The target was the Holliday junction branch migration complex subunit RuvB from Bacteroidota, possibly a single domain of it: MRARFGIQSRLQYYSTELLADIVQRSASILKVPISMEAAIELASRSRGTPRIANALLRRIRDFAQIKGNGEINIAITRFGLKALNVDAHGLDEMDNKILSTLIDKFKGGPVGITTLATAVSESAETIEEVYEPFLIQEGFIVRTPRGREITDLAYKHLGRVNPARQGTLFD

The starting binder was a nanobody, numbered sequentially rather than by an antibody scheme: QLQLVESGGGLVQAGGSMRLSCAASRNLEHIEMGWHRQAPGKQRELVAKIFRGDTDYADSVKGRFTISRDNTKNTVYLQMNSLKVEDTAVYYCAATDYLYGQNYWGQGTQVTVSS

Co-folded model of the target and the binder:
């Protein structure tokens, strides 16, 4: 459980306007066209933090490349955020389904992409291009030569105990 | 393969302040860091922890201790204010690497609060 400095403990908090500017700059670095309307929408879902805003940008870029024309306008952004069912954690129902499936059906892995995609009823392309990059970046899964494996962070996120670990120092 | 080097301990008068540092040998991105302490005759207890920006504290130190981290230096700090005699303990830097499920301890540093 996060203990804020009382309920007023402050992360560095950015206004939606400032976060939208950060998203525009990040999109320029990524060489992906984005409208200001789309940048504002992403910023509004980012809980005032640049890390979440940039993570959402990358996920919507990947979504636009797979399901659209590679440009991020307001329509593809709203469609993508709805389709991904993105919440305040930056994770959606499919993200958590991937993690729980790895634990429940594959004992934490390793598992190949085709087998994982079938188990969660999604295309391998979408898992590999949209969901997996974010899950790897945030440390919830790792790729190994034998396939995808769950991490202790994913167990912690799901509120579960990893039976194979030696325990953490902070439980 | 994560090495933790603590510094900053010593003797301080009650009501005083002290800062502990823990330098890690590599990047802390998926690593939870924190401090435990062990007073004479007591079990080791968690004092404070930090992961990415989320902090938590033992009730006995809330409002007096602040944990922070500097990712450019791979260093975690424990700022201890309004110190009490009962804060006297060996303080251990601790880390859990969540990618690989590995735990690491520092060597410990003595903090002694005199009345």
């Amino acid at each position: 459980m996060r203990a804020r400095f009382g309920i007023q403990s402050r992360l560095q908090y950015y206004s939606t306007e400032l976060l939208a500017d950060i998203v525009q700059r990040s999109a320029s670095i990524l060489k992906v066209p984005i409208s200001m309307e789309a940048a504002i929408e992403l910023a509004s879902r980012s809980r005032g933090t640049p890390r979440i805003a940039n993570a959402l940008l990358r996920r919507i870029r990947d979504f636009a490349q797979i399901k659209g024309n590679g440009e991020i306008n307001i329509a593809i952004t709203r469609f993508g955020l709805k389709a991904l069912n993105v919440d305040a954690h930056g994770l959606d129902e499919m993200d958590n389904k991937i993690l729980s499936t790895l634990i429940d059906k594959f004992k934490g892995g390793p598992v190949g992409i085709t087998t994982l995609a079938t188990a969660v009823s999604e295309s391998a392309e979408t898992i590999e291009e949209v969901y997996e990059p974010f899950l790897i970046q945030e440390g919830f899964i790792v790729r190994t030569p034998r396939g995808r494996e769950i991490t202790d962070l994913a167990y912690k996120h799901l509120g579960r105990v990893n039976p194979a670990r030696q325990g953490t120092l902070f439980d | 393969q994560l090495q933790l080097v603590e510094s900053g301990g010593g003797l301080v008068q009650a009501g005083g302040s002290m800062r502990l540092s823990c330098a890690a040998s590599r990047n802390l991105e998926h690593i939870e860091m924190g401090w435990h302490r062990q007073a004479p005759g007591k079990q080791r207890e968690l004092v404070a922890k930090i992961f990415r920006g989320d902090t938590d504290y033992a009730d006995s130190v809330k409002g007096r201790f602040t944990i922070s981290r500097d990712n450019t230096k791979n260093t975690v700090y424990l700022q201890m204010n309004s110190l009490k005699v009962e804060d006297t303990a060996v303080y251990y830097c601790a880390a859990t690497d969540y990618l690989y499920g590995q735990n690491y301890w520092g060597q410990g540093t003595q903090v002694t609060v005199s009345s």

Every structure and effect described here came from computational prediction, and none was confirmed by experiment.

The first step gave the binder glutamine in place of Glu32 and arginine in place of Tyr98, and following these replacements, predicted binding was reduced. Glu32, in CDR1, had rested against target Phe170. Tyr98, in CDR3, had shared a main-chain hydrogen bond with target Asp152 and lain against Asp152, Leu153, Lys156 and Thr168. The variant could not be placed reliably, so the loss could not be traced to either change, and the starting design remained the parent sequence.

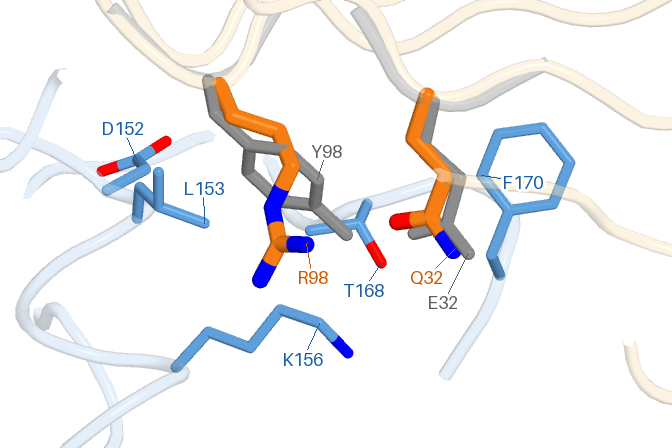
Arginine in place of Tyr98 and glutamine in place of Glu32 are overlaid on the parent pose, with old side chains gray, new ones orange, and target Asp152, Leu153, Lys156, Thr168 and Phe170 blue. Dashes in these pictures mark polar contacts in a single prediction; the text follows the consensus of the predictions, so the two can differ.

Leucine in place of Gly34, with glutamate in place of Asp54, appeared to impair modelled binding severely. Gly34, in CDR1, had only grazed target Phe170, and Asp54, in CDR2, had no persistent partner. No dependable complex emerged. A leucine where there had been no side chain may have crowded the space for the target's phenyl ring.

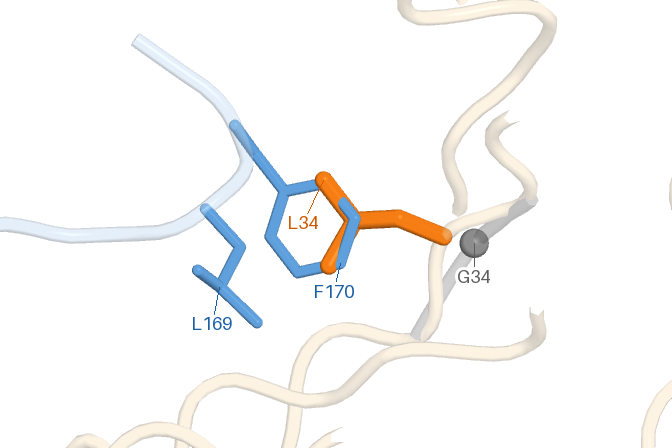
Leucine in place of Gly34 is overlaid on the parent pose beside target Leu169 and Phe170.

For lysine in place of Arg52 and methionine in place of Leu99, the prediction was a setback. Arg52, in CDR2, had held target Glu138 by both a salt bridge and a hydrogen bond to its backbone, while Leu99, in CDR3, had leaned on target Gly139 and Thr151. Lysine keeps the charge but lacks arginine's spread of hydrogen-bond donors, and methionine is more flexible than leucine. Either difference could have mattered, but the variant's position was too uncertain to tell.

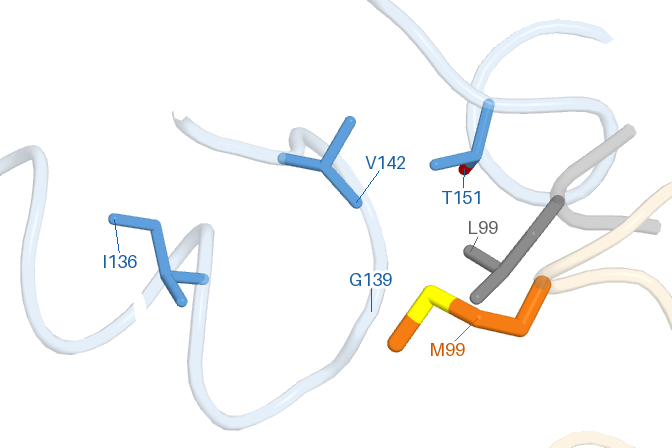
Methionine in place of Leu99 is shown with target Ile136, Gly139, Val142 and Thr151.

Bearing isoleucine in place of Thr55 and arginine in place of Tyr98, the binder was predicted to bind much more strongly. Position 55, in CDR2, made no lasting contact before or after. Arg98 formed main-chain hydrogen bonds with target Asp152 and Leu153, and salt bridges with Asp152 and Asp171, which a neutral tyrosine cannot make. These plausibly outweighed its closeness to the target's positive Lys156 and Arg165.

The binder also shifted. Its Leu99 gained a main-chain bond to target Asp152, while its Ala94 lost contact with target Leu169 and its Thr96 let go of target Thr168 and Leu169. The same arginine had fared poorly alongside Gln32, suggesting that the glutamine was harmful, that Ile55 helped indirectly, or both. Ile55 and Arg98 both entered the parent sequence.

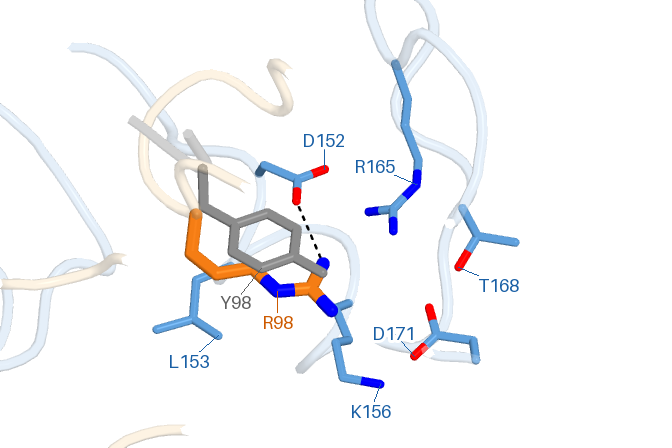
Arginine in place of Tyr98 is shown with target Asp152, Leu153, Lys156, Arg165, Thr168 and Asp171.

What glutamine in place of Glu32 and tyrosine in place of Arg98 produced was far weaker predicted binding. Gln32 still met target Phe170, but the binder adopted a different pose. The restored tyrosine lay against target Gly139, Val142 and Thr151 and made a main-chain bond with Arg143. Losing the arginine's salt bridges was a likely cost, although Gln32 had now appeared in two unfavorable pairs.

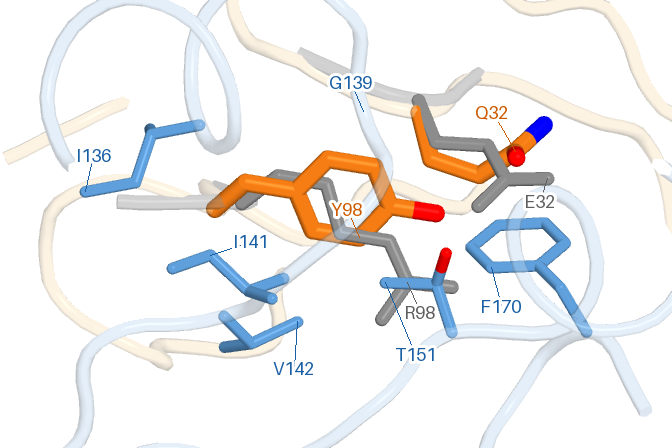
Tyrosine in place of Arg98 and glutamine in place of Glu32 are shown near target Gly139, Val142, Thr151 and Phe170, with the parent overlaid on the new pose.

In the next step, glycine in place of His30 and serine in place of Arg98 were predicted to weaken binding greatly. His30, in CDR1, had covered target Glu138 and Gly139, and glycine kept neither contact. Ser98 retained both main-chain bonds but lost the salt bridges and the packing against target Lys156. In the shifted pose, binder Glu32 paired with that lysine, but this and the surviving backbone bonds apparently could not make up for the two lost side chains.

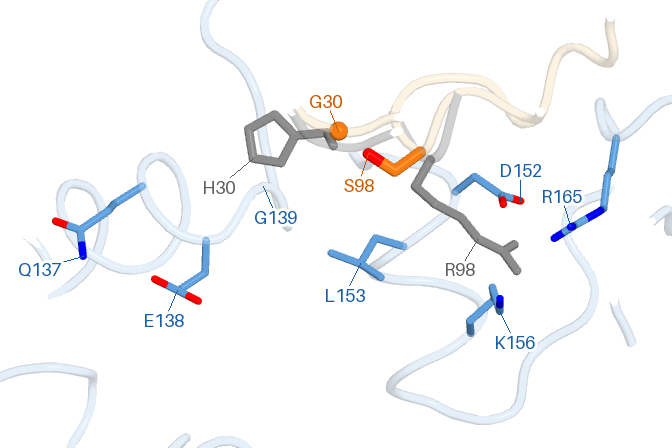
Serine in place of Arg98 and glycine in place of His30 are shown with target Glu138, Gly139, Asp152, Leu153 and Lys156.

Following the introduction of leucine in place of Ile55 and alanine in place of Leu99, computed binding was sharply reduced. Position 55 still had no stable partner. Leu99 had spanned target Gly139, Val142 and Thr151, whereas alanine reached only Thr151, though it kept the main-chain bond to Asp152. Neighboring binder Arg98 also lost its packing on target Lys156 and its bridge to Asp171, so the larger side chain may have both covered this patch and steadied the loop.

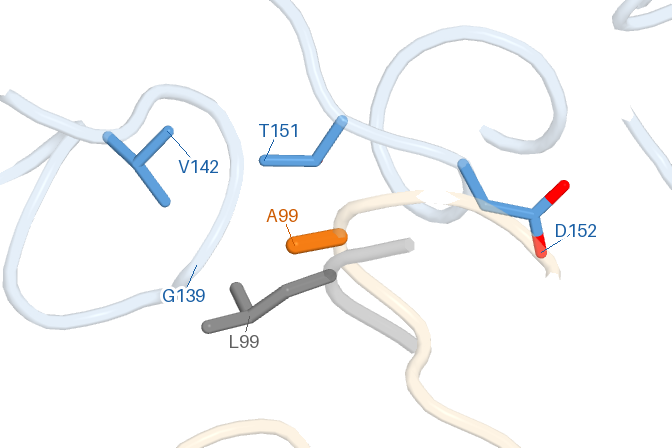
Alanine in place of Leu99 is shown with target Gly139, Val142, Thr151 and Asp152.

Isoleucine in place of Asp54, with aspartate in place of Asn103, appeared to have essentially no effect on predicted binding. Position 54 remained without a steady contact. In CDR3, Asp103 traded the asparagine's hydrogen bond to the backbone of target Gly167 for a salt bridge with Arg165. It stayed against target Leu169, which binder Ala94 now touched again. The exchange seemed roughly even, and neither replacement was kept.

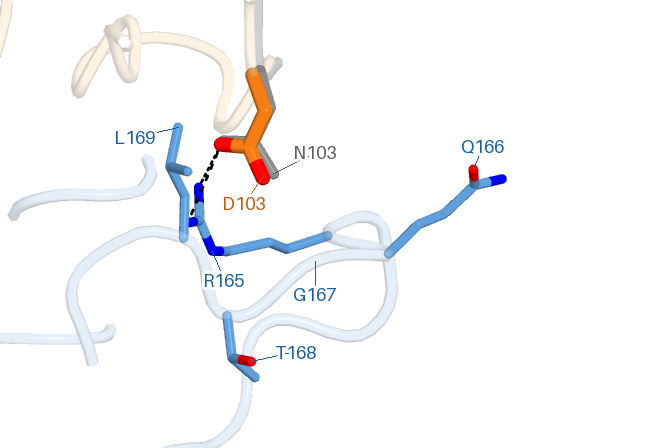
Aspartate in place of Asn103 is shown with target Arg165, Gly167 and Leu169.

For isoleucine in place of Gly53 and lysine in place of Gln102, the computed result was an improvement. The backbone of Gly53, in CDR2, had hydrogen-bonded to target Tyr13, yet Ile53 had no persistent contact, and neither did the old or new residue at position 102 in CDR3. The contacts therefore did not explain the gain. Both replacements joined the parent sequence.

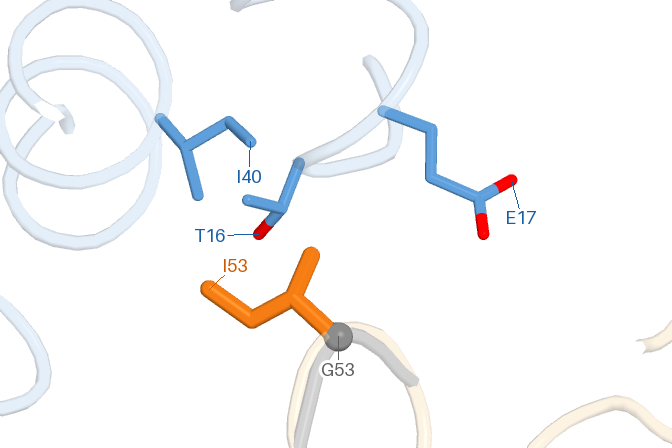
Isoleucine in place of Gly53 is shown with target Thr16, Glu17 and Ile40, with the parent overlaid on the new pose.

Bearing leucine in place of Arg52 and phenylalanine in place of Ala94, the binder was expected to bind far less strongly. It found no well-defined position on the target. Leucine cannot reproduce the arginine's polar hold on target Glu138, and a ring at CDR3 position 94 may have intruded where target Phe170 had rested against the small alanine.

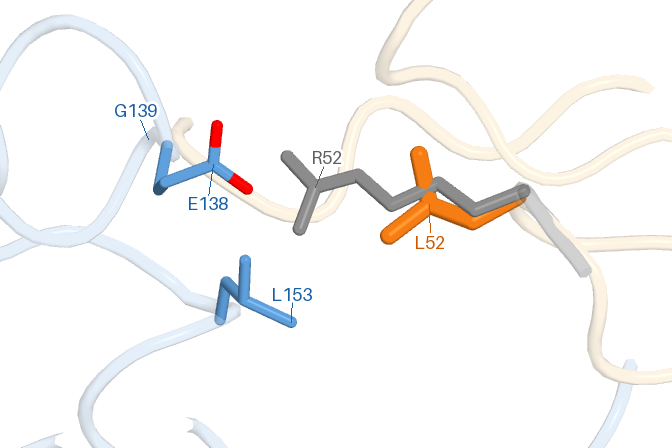
Leucine in place of Arg52 is overlaid on the parent pose near target Glu138, Gly139 and Leu153.

What aspartate in place of Gly34 and leucine in place of Ile53 produced was much weaker modelled binding. Ile53 had no regular partner, Gly34 lay at the edge of target Phe170, and the new complex was too uncertain to interpret. A carboxylate would probably sit poorly beside that ring. With the earlier leucine at position 34, this suggested a need for empty space there, although neither replacement was tested alone.

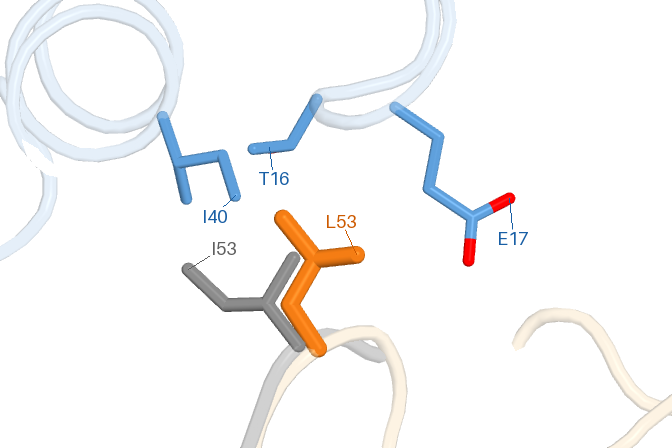
Leucine in place of Ile53 is overlaid on the parent pose with target Thr16, Glu17 and Ile40.

Tyrosine in place of Leu99 and serine in place of Asn103 were predicted to weaken binding markedly. Tyr99 kept the leucine's partners, while Ser103 stayed against target Leu169 but lost the bond to Gly167. The pose shifted, adding packing of binder Arg52 on target Glu138 and a main-chain bond from binder Gly101 to target Gln166. The lost bond or the bulkier ring may have been costly, but the contacts did not readily account for so large a drop.

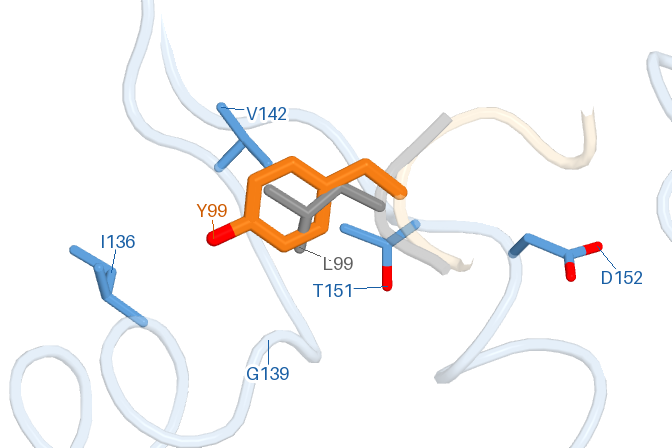
Tyrosine in place of Leu99 is shown with target Ile136, Gly139, Val142, Thr151 and Asp152.

Following a step with histidine in place of Arg98 and serine in place of Gly101, predicted binding fell steeply. His98 merely brushed the target around Asp152, without the arginine's salt bridges or main-chain bonds. Position 101, also in CDR3, was marginal to the interface in both forms. As the binder shifted, its Ala94 and Thr96 regained target Leu169, but its Leu99 lost the bond to target Asp152. Anchoring at that aspartate seemed to matter more than the recovered contacts.

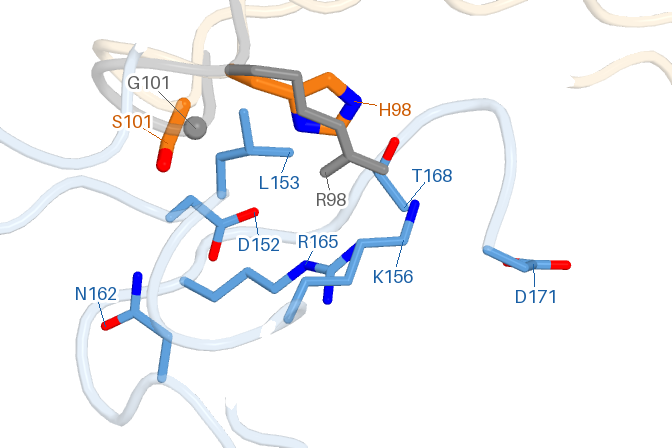
Histidine in place of Arg98 and serine in place of Gly101 are shown with target Asp152, Leu153, Lys156, Arg165 and Asp171.

Valine in place of Ala95, with lysine in place of Arg98, appeared to impair computed binding heavily. Ala95, in CDR3, had only skimmed target Leu169 and Phe170, and the variant gave no trustworthy pose. Lysine may have been unable to bridge target Asp152 and Asp171 as the broader guanidinium group had, or the branched valine may have disturbed the base of the loop.

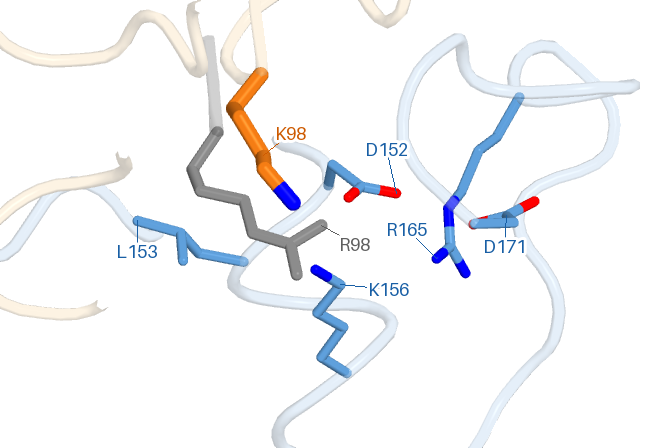
Lysine in place of Arg98 is shown with target Asp152, Leu153, Lys156, Arg165 and Asp171.

For phenylalanine in place of Arg52 and tyrosine in place of Thr96, the prediction was a large setback. The binder could not be positioned with confidence. Phenylalanine offered no charge for target Glu138, and tyrosine put a large ring where the compact CDR3 threonine had met target Phe170, so lost pairing and crowding were both plausible causes.

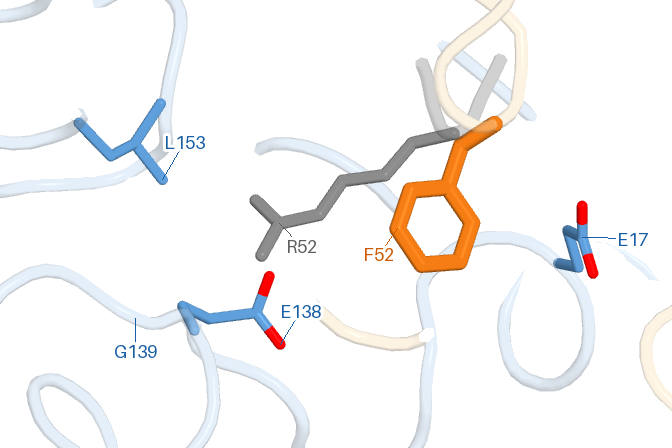
Phenylalanine in place of Arg52 is overlaid on the parent pose near target Glu17, Glu138, Gly139 and Leu153.

Bearing proline in place of His30 and histidine in place of Gly101, the binder was predicted to bind much less strongly. His30 had lain on target Glu138 and Gly139, and Gly101 had lightly touched target Asp152 and Arg165. Introducing proline and removing glycine both restrict the backbone and could have reshaped the loops, though there was no reliable complex to show it.

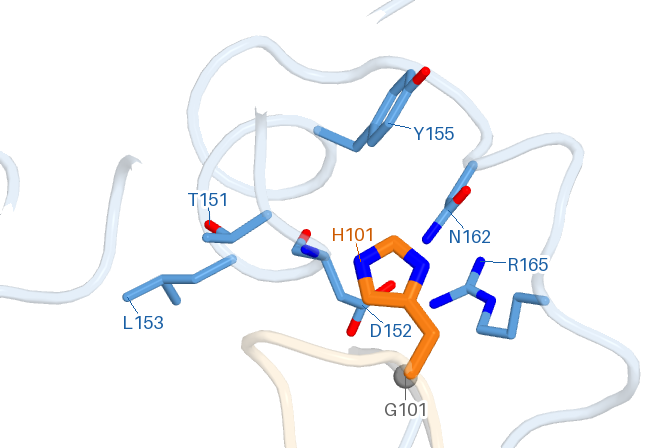
Histidine in place of Gly101 is overlaid on the parent pose near target Asp152, Tyr155, Asn162 and Arg165.

The best design overall carried Ile53, Ile55, Arg98 and Lys102. It was predicted to bind far better than the starting nanobody, with moderate confidence in the modelled interface. Its sequence was: QLQLVESGGGLVQAGGSMRLSCAASRNLEHIEMGWHRQAPGKQRELVAKIFRIDIDYADSVKGRFTISRDNTKNTVYLQMNSLKVEDTAVYYCAATDRLYGKNYWGQGTQVTVSS

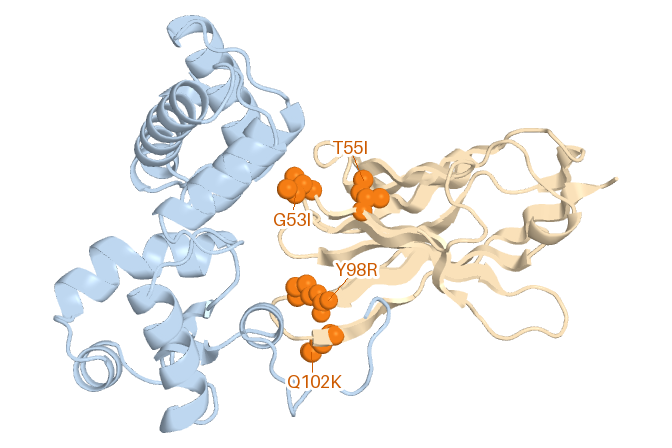
The whole final complex is shown with the target pale blue, the binder pale orange, and side chains that differ from the start as orange spheres.

Since replacements always came in pairs, the preferences at single positions remained inferences. The predictions favored a CDR3 whose backbone paired with target Asp152 and Leu153, with arginine at position 98 reaching target Asp152 and Asp171, and a medium-sized aliphatic leucine at 99 covering target Gly139, Val142 and Thr151. Around target Glu138, they favored binder Arg52 for charge and hydrogen bonding and His30 for packing, while binder Phe51 lay against target Leu153.

Target Leu169 and Phe170 were cradled by binder Glu32, His36, Leu46, Lys49, Ala94, Thr96, Asn103 and Trp105, with His36, Lys49 and Asn103 hydrogen-bonding to the target backbone. Here the predictions favored leaving room, with small residues at binder positions 34, 94 and 96. Aspartate at 103 was tolerated alongside isoleucine at 54, and Ile53, Ile55 and Lys102 accompanied gains without a clear structural role. The predictions disfavored variants that added bulk near target Phe170, gave up binder His30, Glu32, Leu99 or Gly101, or replaced either interface arginine, even with lysine.